How does a small protein grip a surface where greasy side chains, charges of both signs and exposed backbone lie side by side? It has to cover the hydrophobic groups while finding partners for the polar ones it takes out of water. That is the problem posed by this site on the PF12395 domain protein from Leptospira interrogans, approached here with an 85-residue helical minibinder. All structures and outcomes below are computed predictions, not measurements.

The target sequence is: MDLFIIECAKKLDAQNSFCDAIRLIGTALDDYEQLIQDRFWEYRLRTLITQGIFKIEGSLESYSTYKVKLTIK

The starting binder, our first lead, is: SLSPAERKRKLKLHFEFGDEFQARGNKILAKAKGDKKLKARHLKEAKKLMKEPMYYNALPEVTVKDFLAKIAELKKALAAIEAEV

Computed backbone of the complex, before any changes:
């Protein structure tokens, strides 16, 4: 799941500019081969933010209130 | 605009719906296990229904009452898929 959401972020150009977290989570939900709810995708995204793999812009109140950018290539 | 408390209530309702939907969606997909075409169709349908509350709940003008009505609509759509299996 973590590598998959990173690849989704690359598709959304999040290596170059901040991307809406809701759009990233929605893309991962749509493209994954299993039915995995948005809450679990956001849980993994928040873990990756804590690990420094994504930068954050905005409020962590909801995935509708922040954007993310990849810190890795 | 919604109060912080009302925003938290919307989020909690969204999580509760998401947990219910995940469980029911997985049962639908399990029943279609032997039919790859049917499973793929149901997966696509389930994903559409799971995504709609994401974007609807994100709208700052949507109240708790509005979101509860949307959840009821989505549960009705899910029940229609369940009736096909």
């Amino acid at each position: 799941m973590d590598l998959f959401i990173i690849e989704c972020a690359k598709k959304l150009d999040a290596q170059n500019s901040f991307c809406d977290a809701i759009r990233l989570i929605g893309t991962a939900l749509d493209d994954y081969e299993q039915l995995i709810q948005d809450r679990f995708w956001e849980y993994r995204l928040r873990t990756l933010i804590t690990q420094g793999i994504f930068k954050i812009e905005g409020s962590l109140e909801s995935y509708s209130t922040y954007k993310v950018k990849l810190t890795i290539k | 605009s919604l109060s912080p408390a009302e925003r938290k209530r919307k989020l909690k309702l969204h999580f509760e719906f998401g947990d219910e939907f995940q469980a029911r969606g997985n049962k639908i997909l399990a029943k279609a296990k032997g039919d790859k075409k049917l499973k793929a169709r149901h997966l696509k349908e389930a994903k559409k229904l799971m995504k709609e509350p994401m974007y609807y709940n994100a709208l700052p003008e949507v109240t708790v009452k509005d979101f509860l009505a949307k959840i009821a609509e989505l549960k009705k759509a899910l029940a229609a898929i369940e009736a096909e299996v």

Substitutions are always in the binder, and residues of the target are marked as such.

What happens with E to K at position 45, E to D at position 52 and A to K at position 80, none of which steadily touches the target? The mutant ranks worse than the start. The new side chains make no steady contact either, and the mixed changes elsewhere in the interface offer no clear explanation.

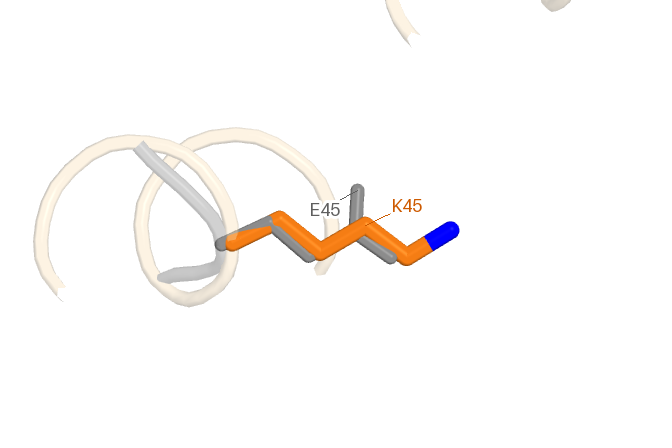
E to K at position 45, with the old side chain gray and the new one orange; target residues, blue in close-ups, are too distant to appear. Throughout, dashed lines are the polar contacts of just the one model drawn; only those that persist from model to model count as bonds in the text.

What about R to Q at position 7, D to R at position 19 and A to S at position 46? R7 pairs with target E61, D19 forms a hydrogen bond to target Q37 and a salt bridge to target R39, and A46 rests on target L35. Predicted binding is much weaker. S46 keeps its contact, but both salt bridges vanish, and a positive residue facing target R39 is probably unwelcome.

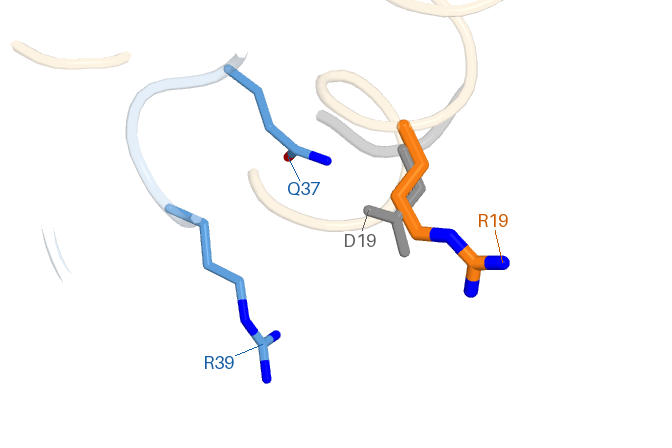
D to R at position 19, with target Q37 and R39.

How does the binder respond to D to A at position 19, K to D at position 47, M to S at position 50 and Y to W at position 55? Besides D19's bonds, these involve K47's hydrogen bonds to the backbone of target D30 and Y32, M50's packing against target L29, L35 and Q37, and Y55's contact with target I22. It ranks far worse, and no reliable bound arrangement emerges. Plausibly, too many supports go at once.

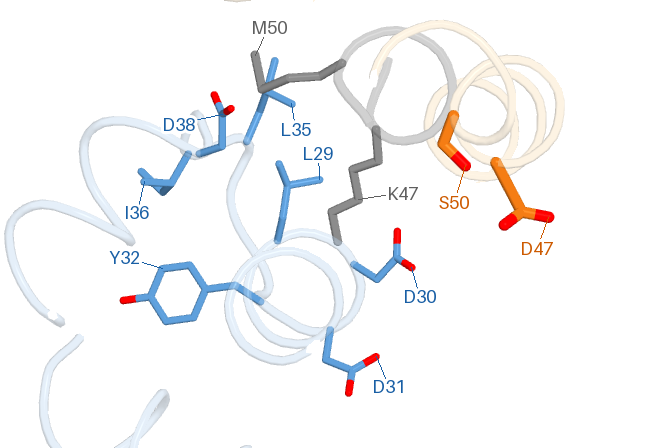
K to D at position 47 and M to S at position 50, overlaid on the earlier pose, with target L29, D30, Y32 and L35.

What follows from H to K at position 14, F to R at position 15, D to H at position 19 and K to N at position 51? H14 hydrogen-bonds to target D38, F15 and D19 meet target R39, and K51 pairs with target D30. The set is predicted to be very harmful. The binder cannot be placed with confidence, perhaps because it loses charge pairs while adding positive charge near target R39.

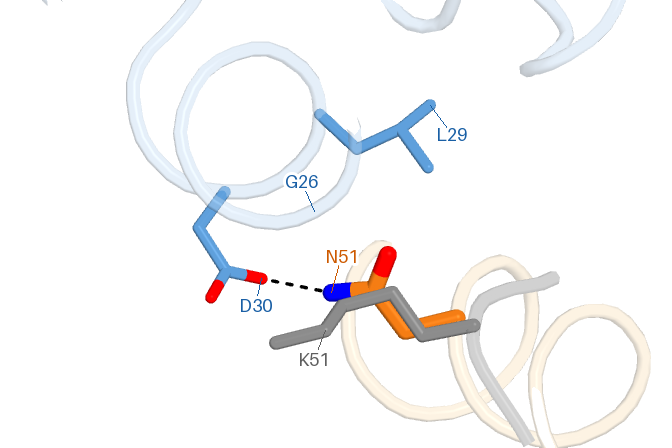
K to N at position 51, with target G26, L29 and D30.

What of L to E at position 11, H to Y at position 14, L to K at position 59 and E to D at position 61? L11 grazes target E61, H14 bonds to target D38, and the other two sit in a loop without steady contacts. Predicted binding is weaker. Y14 bonds to and packs against target D38 and Y63, but R7 loses its salt bridge, possibly disturbed by the new acid at position 11.

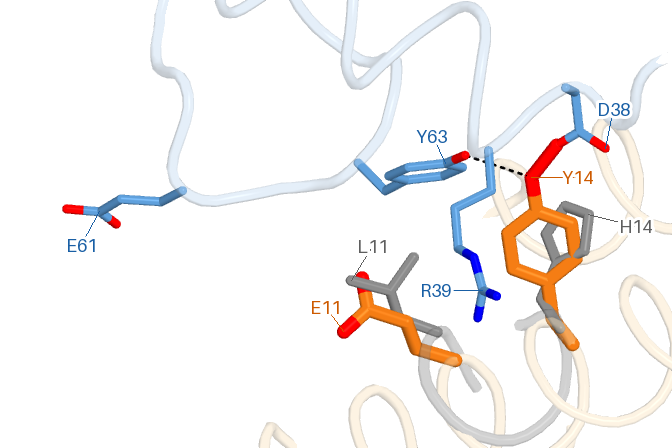
H to Y at position 14 and L to E at position 11, with target D38, R39, E61 and Y63.

And if H to Y at position 14 comes with D to R at position 19 and K to H at position 51, whose original partners include target D38, R39 and D30 respectively? This mutant ranks far worse. Y14 and H51 both make hydrogen bonds, but the salt bridges from positions 7, 19 and 51 are gone. R19 lies close to target R39 and likely repels it.

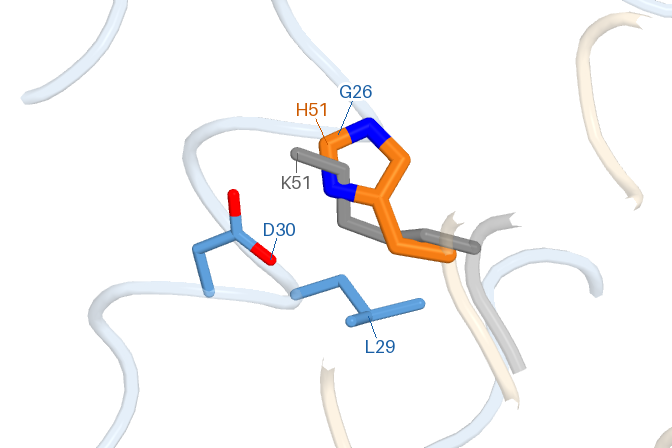
K to H at position 51, with target G26, L29 and D30.

How do H to N at position 14, A to V at position 46 and K to R at position 47 fare? The originals meet target D38, target L35 and the backbone around target D30. Together they are predicted to be harmful. All those contacts survive, and R47 adds a backbone bond to target L29. The cost may lie elsewhere, as Q22 loses its bond to target L35 and M50 leaves target L29.

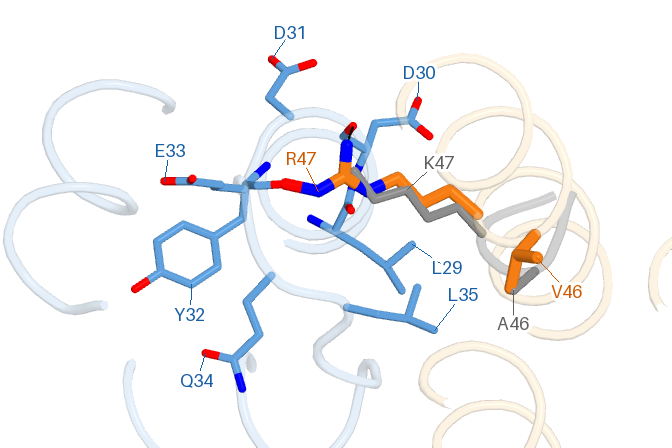
K to R at position 47 and A to V at position 46, with target L29, D30, Y32 and L35.

What comes of R to Y at position 7, Q to N at position 22, M to Y at position 50 and M to V at position 54? R7 pairs with target E61, Q22 bonds to the backbone of target L35 and Q37, M50 packs beside it, and M54 lies against target I25, D38 and Y63. Predicted binding falls sharply, leaving no trustworthy pose. A rigid ring and a short branched chain may fit poorly where flexible methionines sit.

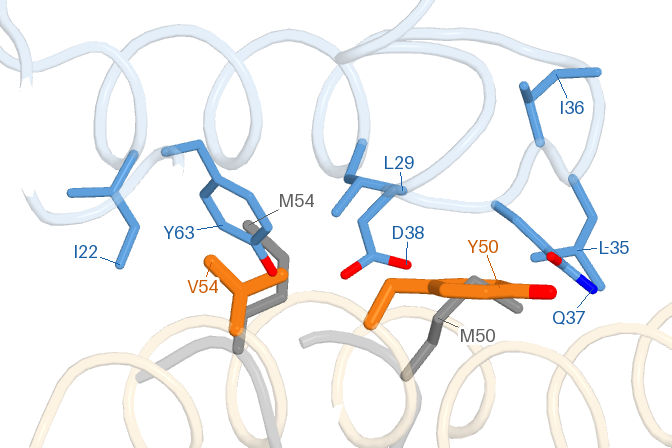
M to V at position 54 and M to Y at position 50, with target I22, L29, L35, D38 and Y63.

What about L to F at position 29, L to Y at position 43, K to N at position 47 and Y to T at position 55? Both leucines touch target L35, K47 holds the target backbone, and Y55 covers target I22. The result ranks far worse. Y43 spreads over target E33, Q34 and L35, but F29 loses contact, N47 reaches only target L29, and T55 hardly meets target I22. Lost reach may outweigh the added packing.

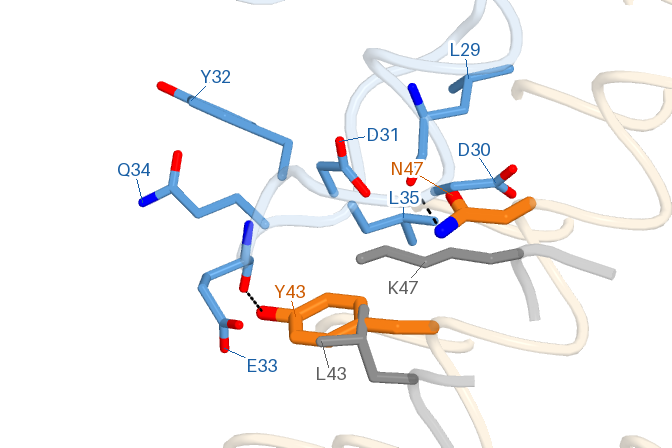
K to N at position 47 and L to Y at position 43, with target L29, D30, E33, Q34 and L35.

What happens with R to K at position 7, F to N at position 15 and A to Q at position 46, which contact target E61, R39 and L35 respectively? Predicted binding is stronger, and this mutant becomes the current lead. K7 only brushes its partner, N15 and Q46 retain theirs, and G18 gains a backbone hydrogen bond to target Q37, while Q22 loses its bond to target L35. The helix may settle more favorably, though no single substitution can take the credit.

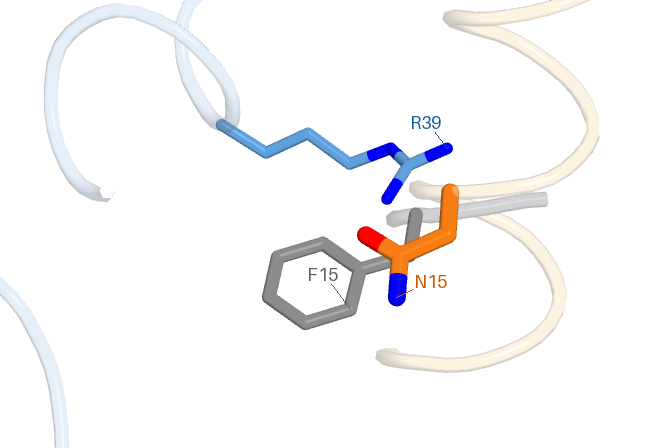
F to N at position 15, with target R39.

How does the current lead take K to R at position 7, N to L at position 15 and K to M at position 47? K7 skims target E61, N15 rests on target R39, and K47 bonds to the target backbone. The mutant ranks far worse and has no dependable pose. Since the start accommodates R7 and a hydrophobic residue at position 15, suspicion falls on M47, whose side chain cannot donate hydrogen bonds.

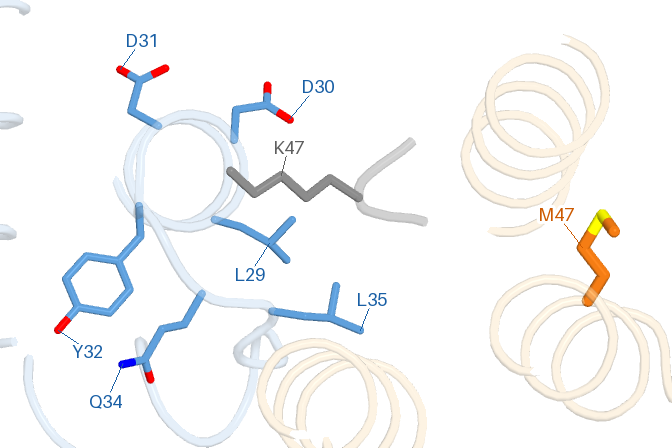
K to M at position 47, overlaid on the earlier pose, with target L29, D30 and Y32.

What follows from L to E at position 43, K to R at position 47 and Y to S at position 55, which meet target L35, the backbone of target D30 and Y32, and target I22? Predicted binding is much weaker. E43 loses contact, S55 scarcely reaches target I22, and R47 bonds to the backbone of target L29 instead. Losing hydrophobic cover at both ends of the patch probably contributes.

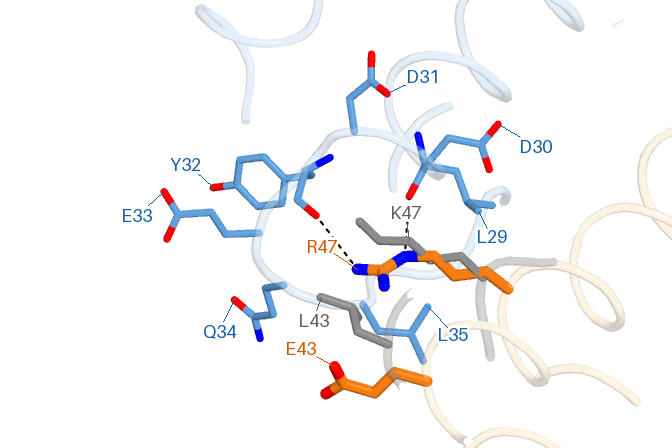
K to R at position 47 and L to E at position 43, with target L29, D30, Y32 and L35.

What of D to A at position 19, K to G at position 51 and M to L at position 54? The first two pair with target R39 and D30, while M54 packs among target I25, G26, D38 and Y63. The combination is predicted to be very harmful. L54 packs much as methionine does, so the lost salt bridges are the likelier cause, perhaps along with glycine's tendency to loosen a helix.

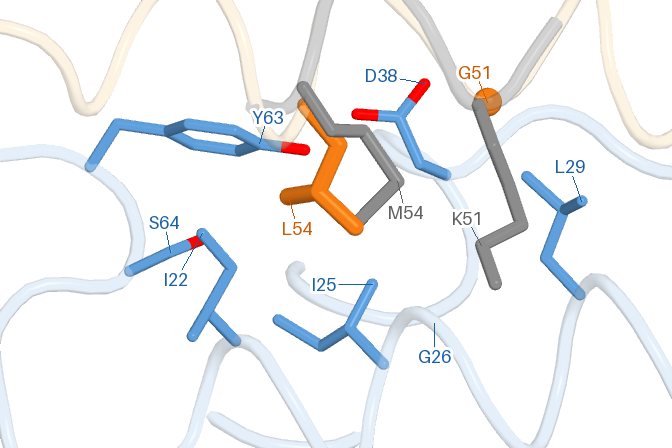
M to L at position 54 and K to G at position 51, with target I22, I25, L29, D38 and Y63.

How do N to I at position 15, Q to K at position 22, G to A at position 25 and K to Y at position 39 fare? N15 touches target R39, Q22 bonds to the backbone of target Q37 and leans on target F40, G25 grazes target L35, and K39 has no steady partner. They rank far below the current lead. I15 keeps its contact, but K22 makes no hydrogen bond and the binder shifts, suggesting that glutamine helps set its position.

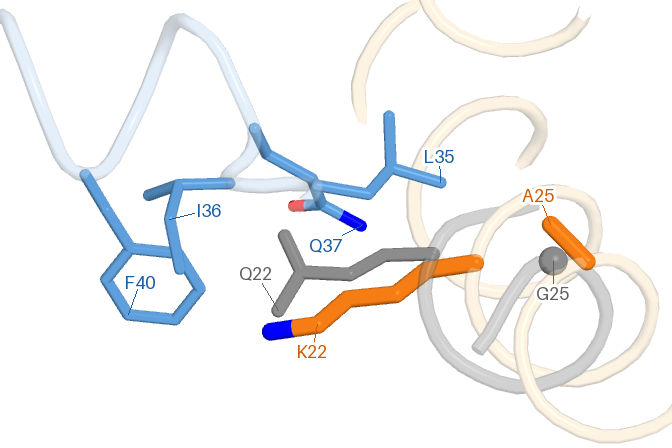
Q to K at position 22 and G to A at position 25, with target L35, I36, Q37 and F40.

What comes of L to E at position 13, K to A at position 27, P to A at position 53 and F to L at position 67, all without steady target contact? The mutant ranks better and becomes the current lead. The new residues also stay off the target, but Q22 gains a further hydrogen bond to target Q37 and M54 reaches target I22, while M50 leaves target L35. Removing a proline beside M54 may relax that helix, although this substitution is not tested alone.

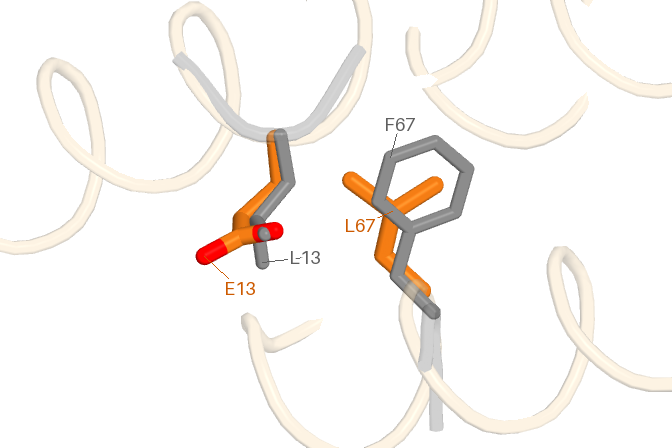
L to E at position 13 and F to L at position 67, with no target residue near enough to show.

What about Q to N at position 22, G to A at position 25 and H to T at position 42? Q22 bonds to target Q37, G25 skims target L35, and H42 has no steady contact. Predicted binding is far weaker, and the binder's placement becomes uncertain. Asparagine may be too short for glutamine's bonds, or the added methyl at position 25 may crowd the target loop.

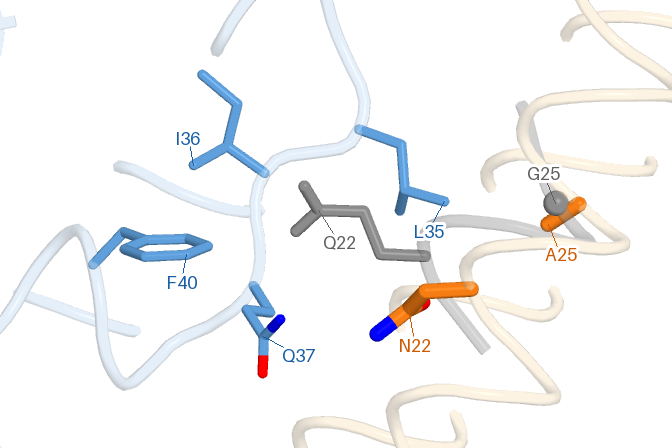
Q to N at position 22 and G to A at position 25, overlaid on the earlier pose, with target L35, I36, Q37 and F40.

What happens with N to R at position 15, D to N at position 19 and M to V at position 50? N15 meets target R39, D19 holds target Q37 and R39, and M50 lies on target L29 and Q37. This mutant ranks far worse. R15 and V50 still pack, but N19 offers target R39 only a hydrogen bond, and backbone bonds with target Q37 disappear. Removing an acid and adding a base beside that arginine is the likely problem.

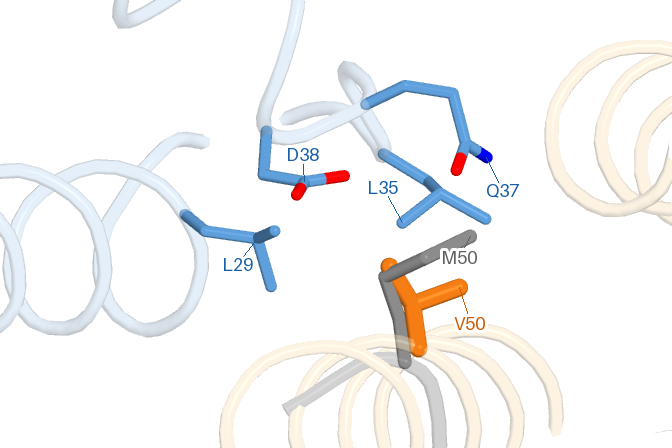
M to V at position 50, with target L29, L35, Q37 and D38.

How does the current lead respond to F to Y at position 21, G to N at position 25 and Y to F at position 55? F21 rests on target L35, G25 brushes it, and Y55 covers target I22. Predicted binding is weaker. All three new residues pack against those same partners, but Q22's backbone bond moves from target Q37 to target L35, and Q46 and M50 lose packing. Extra bulk near the target loop may alter the fit.

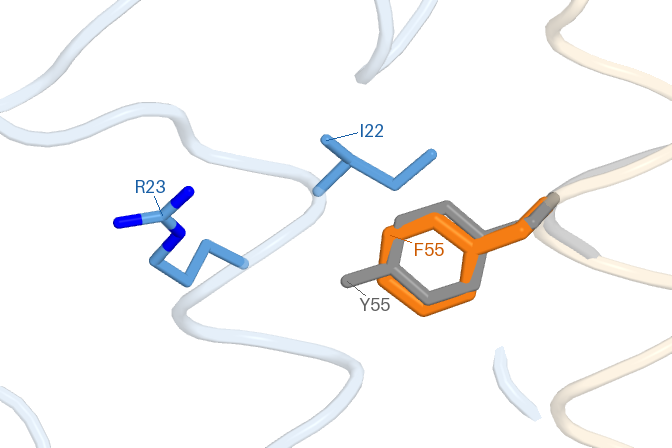
Y to F at position 55, with target I22 and R23.

The best design overall therefore carries K7, N15 and Q46 together with E13, A27, A53 and L67. It ranks far better than the start and has a confidently predicted interface, in which K7 forms a salt bridge with target E61.

Its sequence is: SLSPAEKKRKLKEHNEFGDEFQARGNAILAKAKGDKKLKARHLKEQKKLMKEAMYYNALPEVTVKDLLAKIAELKKALAAIEAEV

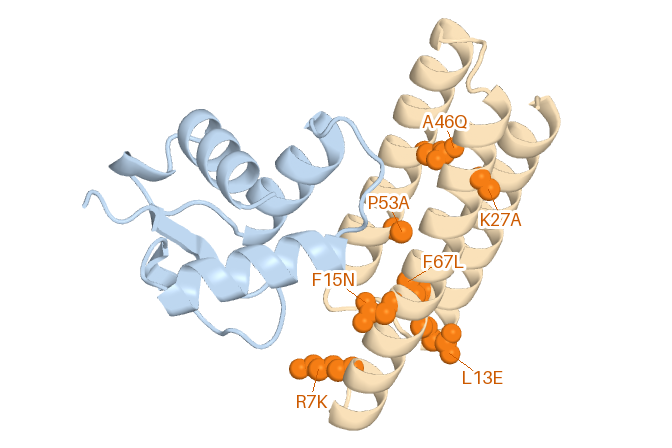
The final complex, with the target pale blue, the binder pale orange and side chains that differ from the start as orange spheres.

What, then, does this target want? Because substitutions come in groups, the preferences are inferences. The predictions favor matched charges, with an acid at position 19 for target R39 and lysine at position 51 for target D30. They also favor hydrogen-bond donors of suitable reach: Q22 for target Q37, K47 for the backbone of target D30 and Y32, and H14 for target D38. Around these, they favor flexible methionines at positions 50 and 54, an aromatic ring at position 55 over target I22, F21, L43 and Q46 around target L35, and a small neutral N15 against target R39. They disfavor positive charge facing target R39, shortened side chains at the main contacts and, more tentatively, anything larger than glycine at position 25. Positions away from the interface deserve attention too, since changes there can move predicted binding in either direction.